# Fitting a minibinder to a Methylococcales toxin

This site on a Methylococcales toxin posed a mixed chemical problem. Leucines and aromatic rings lay beside polar groups and a basic loop, so a binder had to cover greasy surface without stranding groups that need water or a partner. The starting minibinder offered two helices joined by a long loop.

Target sequence: MPQYKFTGQAEGDLDAIVEYTLENWGQSQAAKYIDGLEALLENLTHAPSLGLNQDTVFKDLLSFPYAIHVVYYVETADGITVIRILHKRTDTKRHISVTQKMQ

Starting binder: MRRKLIRAFISGLNLLRMLIPMYENGIYQFLGYEEKPSPEQIEEDRRELKRIIADAIPKIIKMFEDLLA

Modelled complex:
């Protein structure tokens, strides 16, 4: 069965987003964010090619928008791996380094 | 193979269904976030979403065509 996984950095990104949402908008909004993200990722594992090509950041990187964020991911044999979840206004090249791809 | 293609097509449609409210209602109101972007940023965000939706449609059509092959 296709599946999605997070890098450690992507897990940290999500943790920060959820904490911010809990602190400012409460548990209901945080749960809504998580539920929508899970639905997005489940569909991306089955149709990863719908992502936008981000080869200018690094080869084979894909992205898909979600709320005010952008989910950055790569396709794997069994689905996708989420690399980062960054705010739409974040400078992507500064926050996704070549060293992370090489690790 | 045919089951994977059917699932990909359905998932593509679901992803498109997720993009439409972001385009119609704006990304800043989607989950209750209180950000105040400039009018130019709002217009650029809508234009980008329109492009993403337009790019997705041919990919979804190809998934359907592959089912018929």
């Amino acid at each position: 069965m296709p599946q999605y996984k997070f890098t450690g950095q992507a897990e940290g990104d999500l943790d920060a987003i959820v904490e911010y949402t809990l602190e400012n908008w409460g548990q209901s909004q945080a749960a809504k964010y998580i539920d929508g993200l899970e639905a997005l990722l489940e569909n991306l594992t089955h149709a990863p090619s719908l992502g936008l090509n981000q080869d200018t950041v690094f080869k084979d990187l894909l992205s898909f928008p979600y709320a005010i964020h952008v989910v950055y991911y790569v396709e794997t044999a069994d689905g996708i791996t989420v690399i980062r979840i960054l705010h739409k206004r974040t400078d992507t090249k500064r926050h996704i380094s070549v060293t992370q791809k090489m690790q | 193979m045919r089951r994977k293609l059917i699932r990909a097509f359905i998932s593509g449609l679901n992803l498109l269904r997720m993009l439409i409210p972001m385009y119609e209602n704006g990304i800043y109101q989607f989950l209750g976030y209180e950000e105040k972007p400039s009018p130019e940023q709002i217009e650029e965000d809508r234009r980008e979403l329109k492009r993403i939706i337009a790019d997705a449609i041919p990919k979804i059509i190809k998934m359907f065509e592959d089912l018929l092959a």

All structures and binding outcomes here were computed rather than measured. Each step mutated the best binder so far, called the parent, and was compared with it.

## 1. S11W+I27L+Y28E+Y33W

Let's talk about S11W+I27L+Y28E+Y33W. It was predicted to hurt binding badly. In the parent, S11 on the first helix hydrogen-bonded to target N43. In the loop, I27 and Y28 lay against target I68, while Y28 and Y33 hydrogen-bonded to target R89 and T21, respectively. The mutant could not be placed reliably, leaving the cause unknown, and the parent stayed.

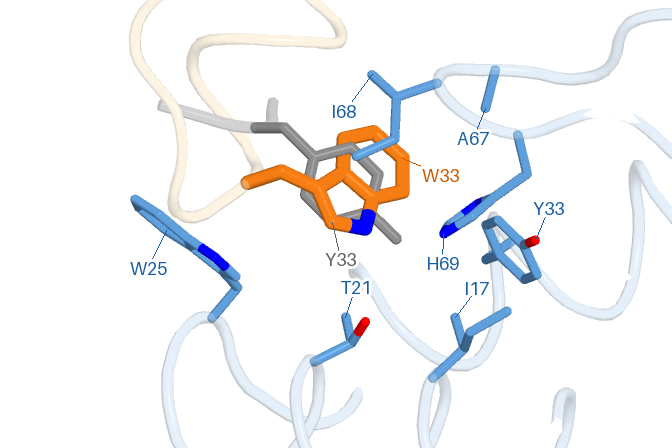
Y33W near target T21, W25 and I68, with the old side chain gray, the new one orange and target residues blue. In every panel, a dashed line is a polar contact in that particular model; the text counts only contacts that most of the models share.

## 2. L19F+F30G+L31A

L19F+F30G+L31A on the target: a large predicted impairment. F19, on the first helix, kept the leucine's contacts with target F64 and P65. Both shortened loop residues lost target A67, however, and hydrogen bonds to target H46, R89 and T21 disappeared. Removing so much nonpolar bulk may have unseated the loop. The mutations were dropped.

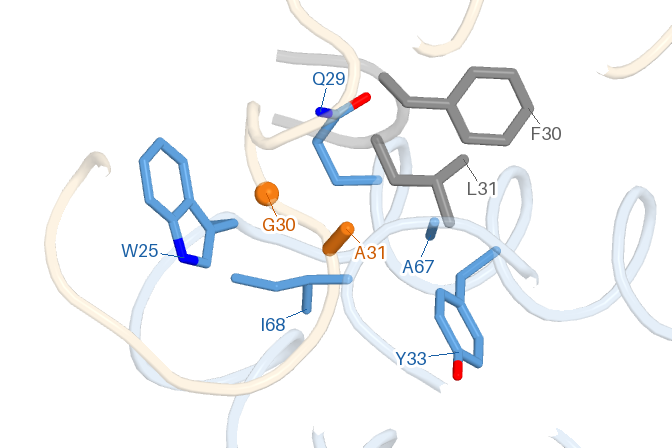
L31A and F30G near target W25, Y33 and A67, with the old binder laid onto the new pose.

## 3. Y33F+E35P+Q41E+A54E

When Y33F+E35P+Q41E+A54E was introduced, the complex was predicted to be about as tight as before. In the loop, F33 retained target I68 but lost T21 and W25, and P35 gave up a hydrogen bond to target H87. On the second helix, E41 formed a salt bridge with target R89, while position 54 remained out of contact. These changes may have offset one another or mattered little. The parent stayed.

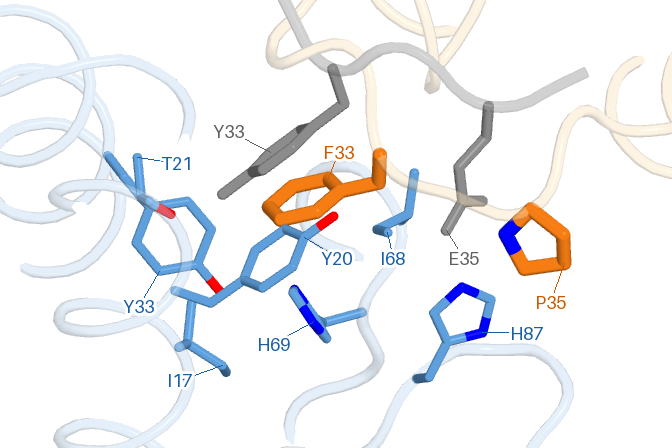
Y33F and E35P near target T21, I68 and H87.

## 4. A8R+N25L+Q41E

Let's talk about A8R+N25L+Q41E. It was predicted to help binding, and it became the parent. On the first helix, R8 rested against target A47, which alanine had only grazed, and position 25 stayed clear of the target. E41 again paired with target R89, although binder Y28 and Y33 lost their hydrogen bonds. Arginine's longer reach may have helped, but no mutation could be credited alone.

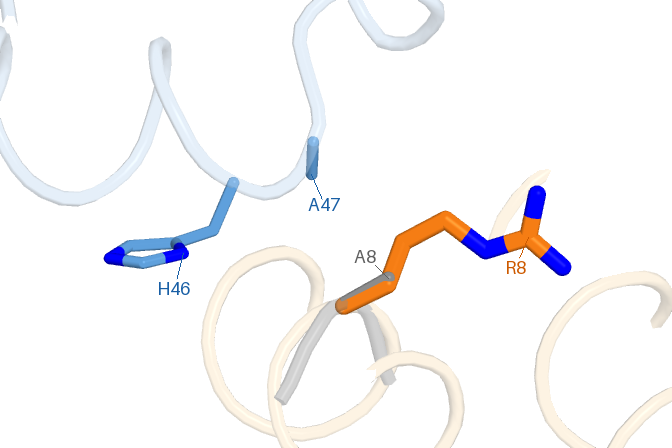
A8R beside target H46 and A47.

## 5. K59H

K59H on the target: a probable wash in predicted binding. Lysine on the second helix had hydrogen-bonded to the backbone of target S49 and G51. Histidine lost those bonds but still leaned on target L50, suggesting that the exposed bonds added little over bonding to water. K59 was retained.

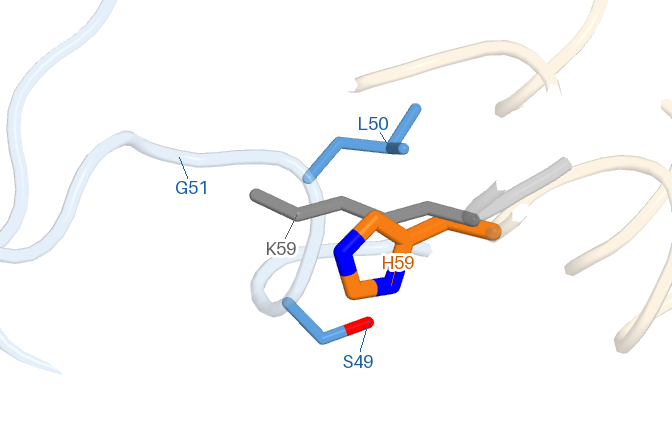
K59H beside target S49, L50 and G51.

## 6. E34P

When E34P was introduced, the complex was predicted to be tighter, and this became the parent. The loop glutamate had only brushed target W25, whereas proline settled against it, though binder I27 lost target A67. Proline's nonpolar ring suits an aromatic face, and its restricted backbone may also have steadied the loop.

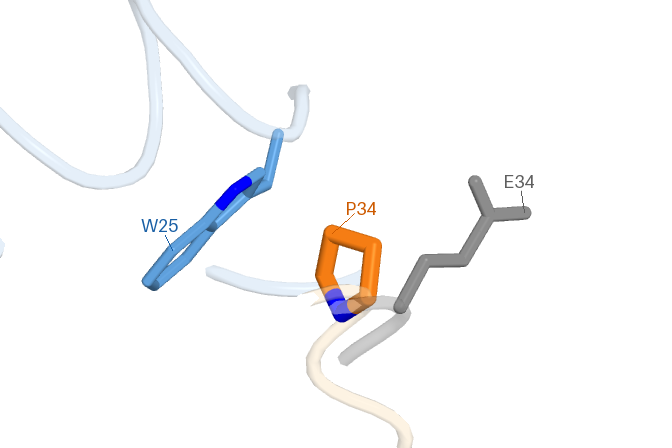
E34P beside target W25.

## 7. L31T

Let's talk about L31T. It was predicted to hurt binding, so leucine stayed. L31 had packed against target Y33 and A67, with a backbone hydrogen bond to target Q29. Threonine lost all of these and bonded through its backbone to target W25, which binder P34 no longer packed against. A short, polar side chain apparently could not hold the loop on this nonpolar patch.

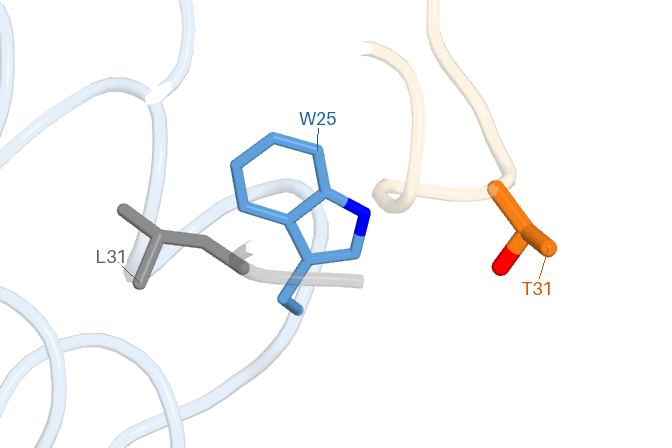
L31T near target W25, with the old binder laid onto the new pose.

## 8. L31I+G32A+K59L

L31I+G32A+K59L on the target: a severe predicted impairment. I31 moved from target Y33 and A67 to I68. A32 met target W25, while binder Y33 and P34 lost it. L59 kept target L50 without lysine's hydrogen bonds, much as histidine had. That made the loop the likelier culprit, perhaps because isoleucine branches near the backbone or alanine restricts a turn. The parent stayed.

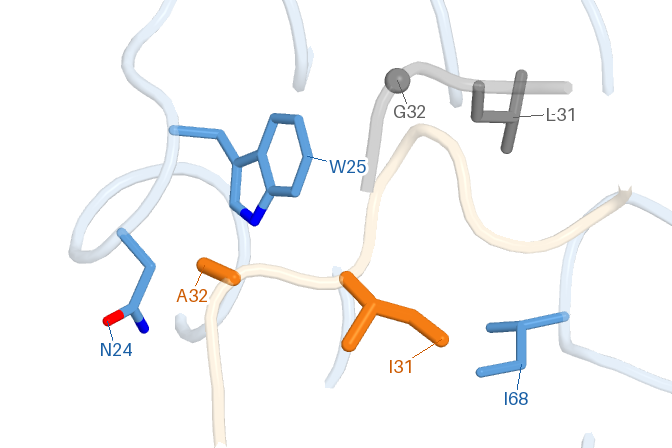
L31I and G32A near target W25 and I68, with the old binder laid onto the new pose.

## 9. P21E+I27L+P37A+P58K

When P21E+I27L+P37A+P58K was introduced, the complex was predicted to be tighter, and all four mutations were carried forward. L27 added target A67 to isoleucine's contacts with I68 and K88, and A37 grazed target R89. Binder K59 gained a backbone partner in target L50, while binder L31 lost its bond to target Q29. Positions 21 and 58 made no lasting contact, but removing helical prolines may have regularized both helices. The individual contributions were unresolved.

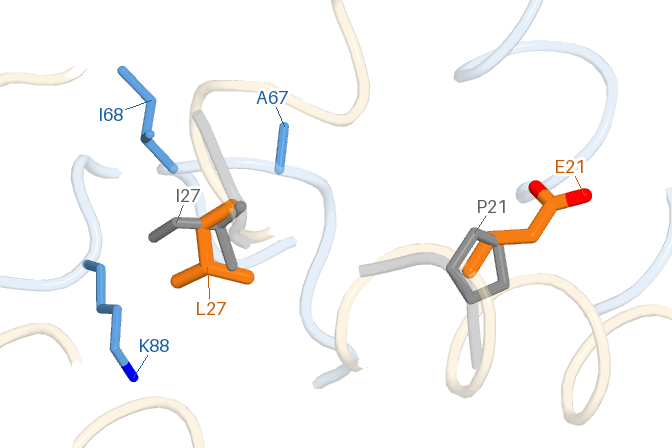
I27L and P21E, shown with target A67, I68 and K88.

## 10. M22V+L27M+Y28F+Y33T

Let's talk about M22V+L27M+Y28F+Y33T. It was predicted to hurt binding greatly and was discarded. V22, on the first helix, lost methionine's packing against target P65 and Y66. In the loop, M27 lost target K88, F28 left target I68, and T33 only skimmed target W25. Binder M18, F30 and L31 all lost target Y66, suggesting that a shared nonpolar cluster had loosened.

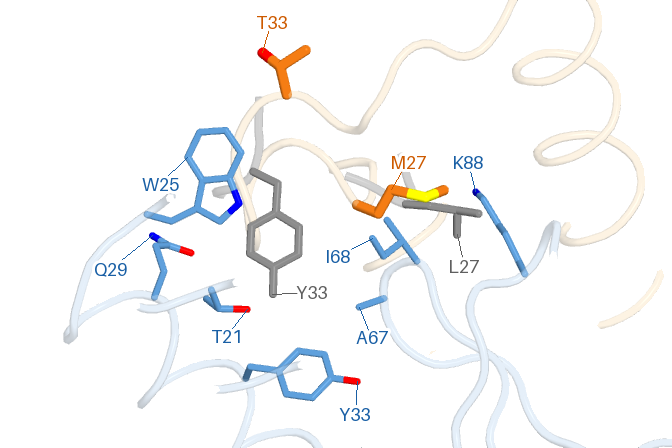
L27M and Y33T near target W25, A67, I68 and K88.

## 11. M22I+G32F+E41G

M22I+G32F+E41G on the target: a large predicted impairment. I22 preserved contact with target P65 and Y66, but G41 gave up the salt bridge to target R89. F32 pressed against target Q29, which glycine had only grazed, and bonded through its backbone to target W25. Binder L27 lost target A67 and I68. As in step 8, replacing G32 may have distorted the loop. The parent stayed.

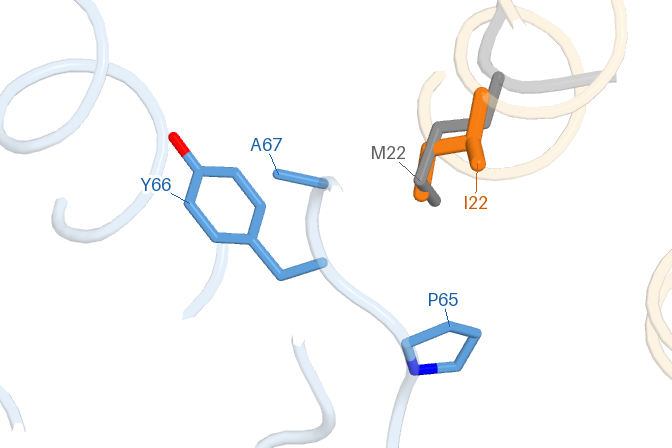
M22I beside target P65, Y66 and A67.

## 12. R8M+L15I+A37E+I60E

When R8M+L15I+A37E+I60E was introduced, the complex was predicted to be much weaker, and the parent stayed. M8 kept target A47, I15 added target L40 to leucine's contacts, E37 paired with target R89, and position 60 still only grazed target L50. Those contacts did not explain the drop. Binder N14 lost target N43 and binder L19 lost target P65, so the first helix may have shifted.

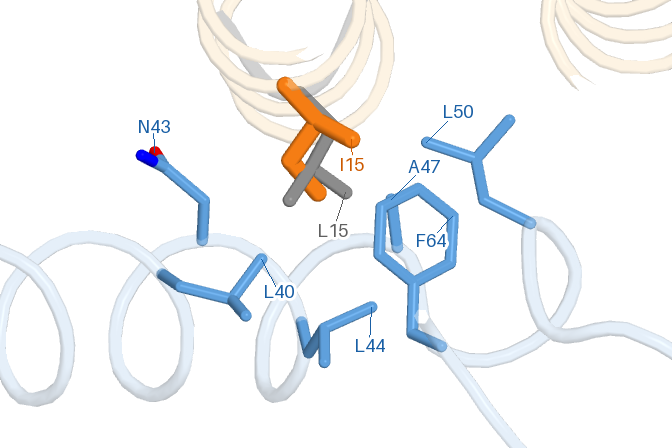
L15I among target L40, N43, L44, L50 and F64.

## 13. K36L

Let's talk about K36L. It was not predicted to change binding appreciably. The loop lysine had brushed target Y20 and W25, and leucine brushed only W25. Extra hydrophobicity probably offered little where so little surface was buried. K36 was retained.

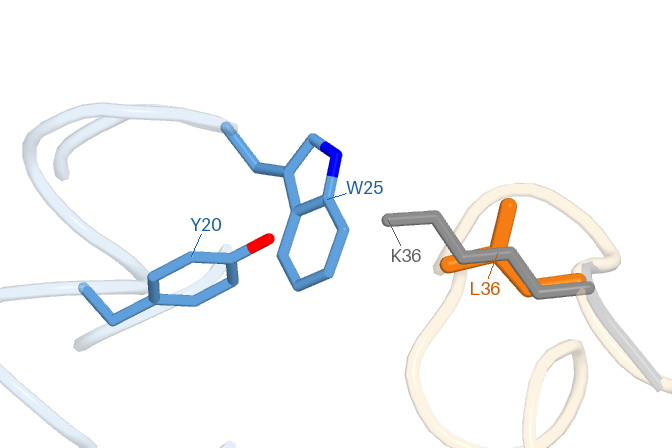
K36L near target Y20 and W25.

## 14. E41T

E41T on the target: a probable wash in predicted binding. Threonine lost the salt bridge to target R89 and made only glancing contact. The bridge therefore seemed dispensable, perhaps because binder D45 also offered a charge nearby. E41 was retained.

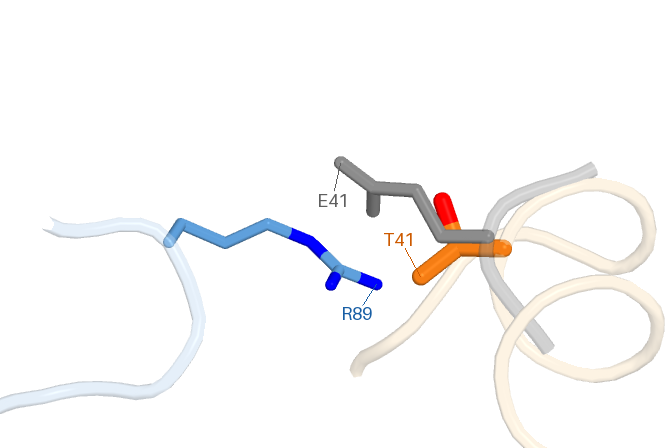
E41T beside target R89.

## 15. L15M+M18F+Y28H+E48R

When L15M+M18F+Y28H+E48R was introduced, the complex was predicted to be far weaker. M15, F18 and H28 kept their predecessors' partners, including target F64, Y66 and I68, respectively. On the second helix, R48 lost the salt bridge to target K88, although binder E41 gained one. Repulsion between like charges was a plausible cause, but poorer packing could not be excluded. The parent stayed.

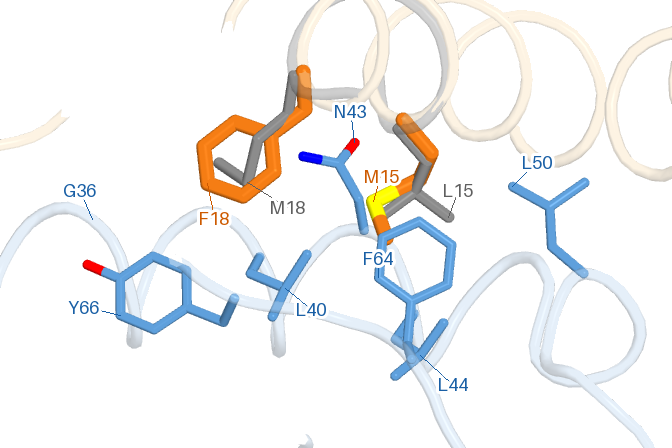
L15M and M18F near target L40, L44, F64 and Y66.

## 16. S11Y+L27Y+L31V+L49G

Let's talk about S11Y+L27Y+L31V+L49G. It was predicted to hurt binding heavily and was discarded. Y11 touched target N43 and H46 but lost serine's hydrogen bond. Y27 left the target, and V31 lost leucine's packing against target K32, Y33, Y66 and A67. G49 gave up a faint contact with target P65 and may have destabilized the second helix. The loop losses fitted step 7, though four mutations shared the outcome.

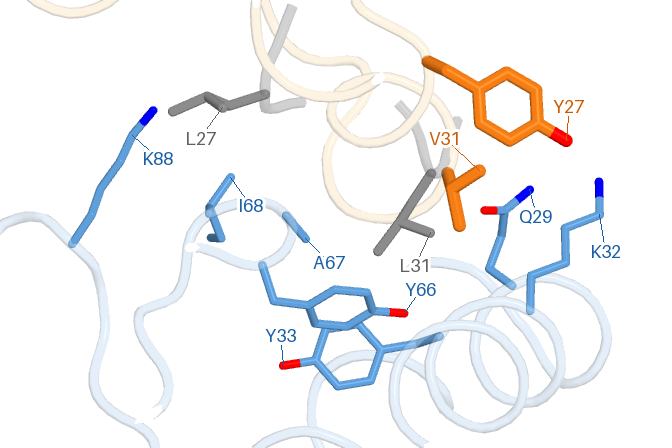
L31V and L27Y near target Y33, Y66, A67 and I68.

## 17. L15F+L27K+F30L

L15F+L27K+F30L on the target: a large predicted impairment. In the parent, L15 nestled among target N43, L44, L50 and F64, L27 lay against target A67, I68 and K88, and F30 covered target Y66 and A67. Crowding at 15 or a positive charge beside target K88 could have interfered, but no dependable pose emerged to show it. The parent stayed.

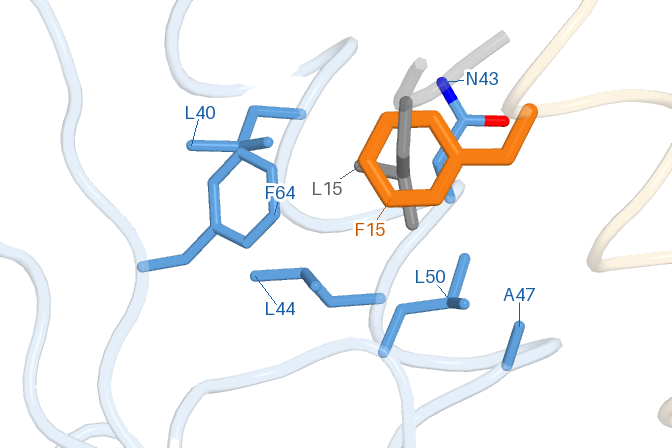
L15F, shown with target N43, L44, L50 and F64.

## What the target wanted

The best design came from step 9 and carried A8R+P21E+N25L+I27L+E34P+P37A+Q41E+P58K. Its interface was modelled with confidence, and it was predicted to bind far better than the start.

Final binder: MRRKLIRRFISGLNLLRMLIEMYELGLYQFLGYPEKASPEEIEEDRRELKRIIADAIKKIIKMFEDLLA

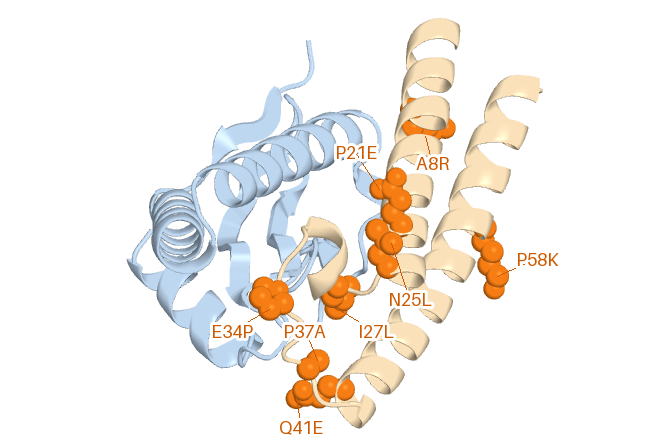
The final complex, with the target pale blue, the binder pale orange and side chains that differ from the start as orange spheres.

The predictions favored a broad nonpolar surface. Binder L15, M18, L19 and M22 covered target L40, L44, L50 and F64 through Y66, while L27, Y28, F30 and L31 extended the cover across target Y66 through I68. An aromatic ring at binder 33 and proline at 34 suited the region around target I68 and W25. Single mutations gave the clearest support for leucine at 31 and proline at 34.

Around this surface, the favored design placed small polar S11 and N14 against target N43, R8 against target A47, and acidic E41, D45 and E48 opposite target K88 and R89. Binder positions 36, 41 and 59 each tolerated a substitution.

The predictions argued against shorter or beta-branched residues at binder 31. More tentatively, since these mutations came in groups, they argued against replacing G32 or L15, adding bulk at 11, shortening 22 or 30, and placing positive charge at 27 or 48.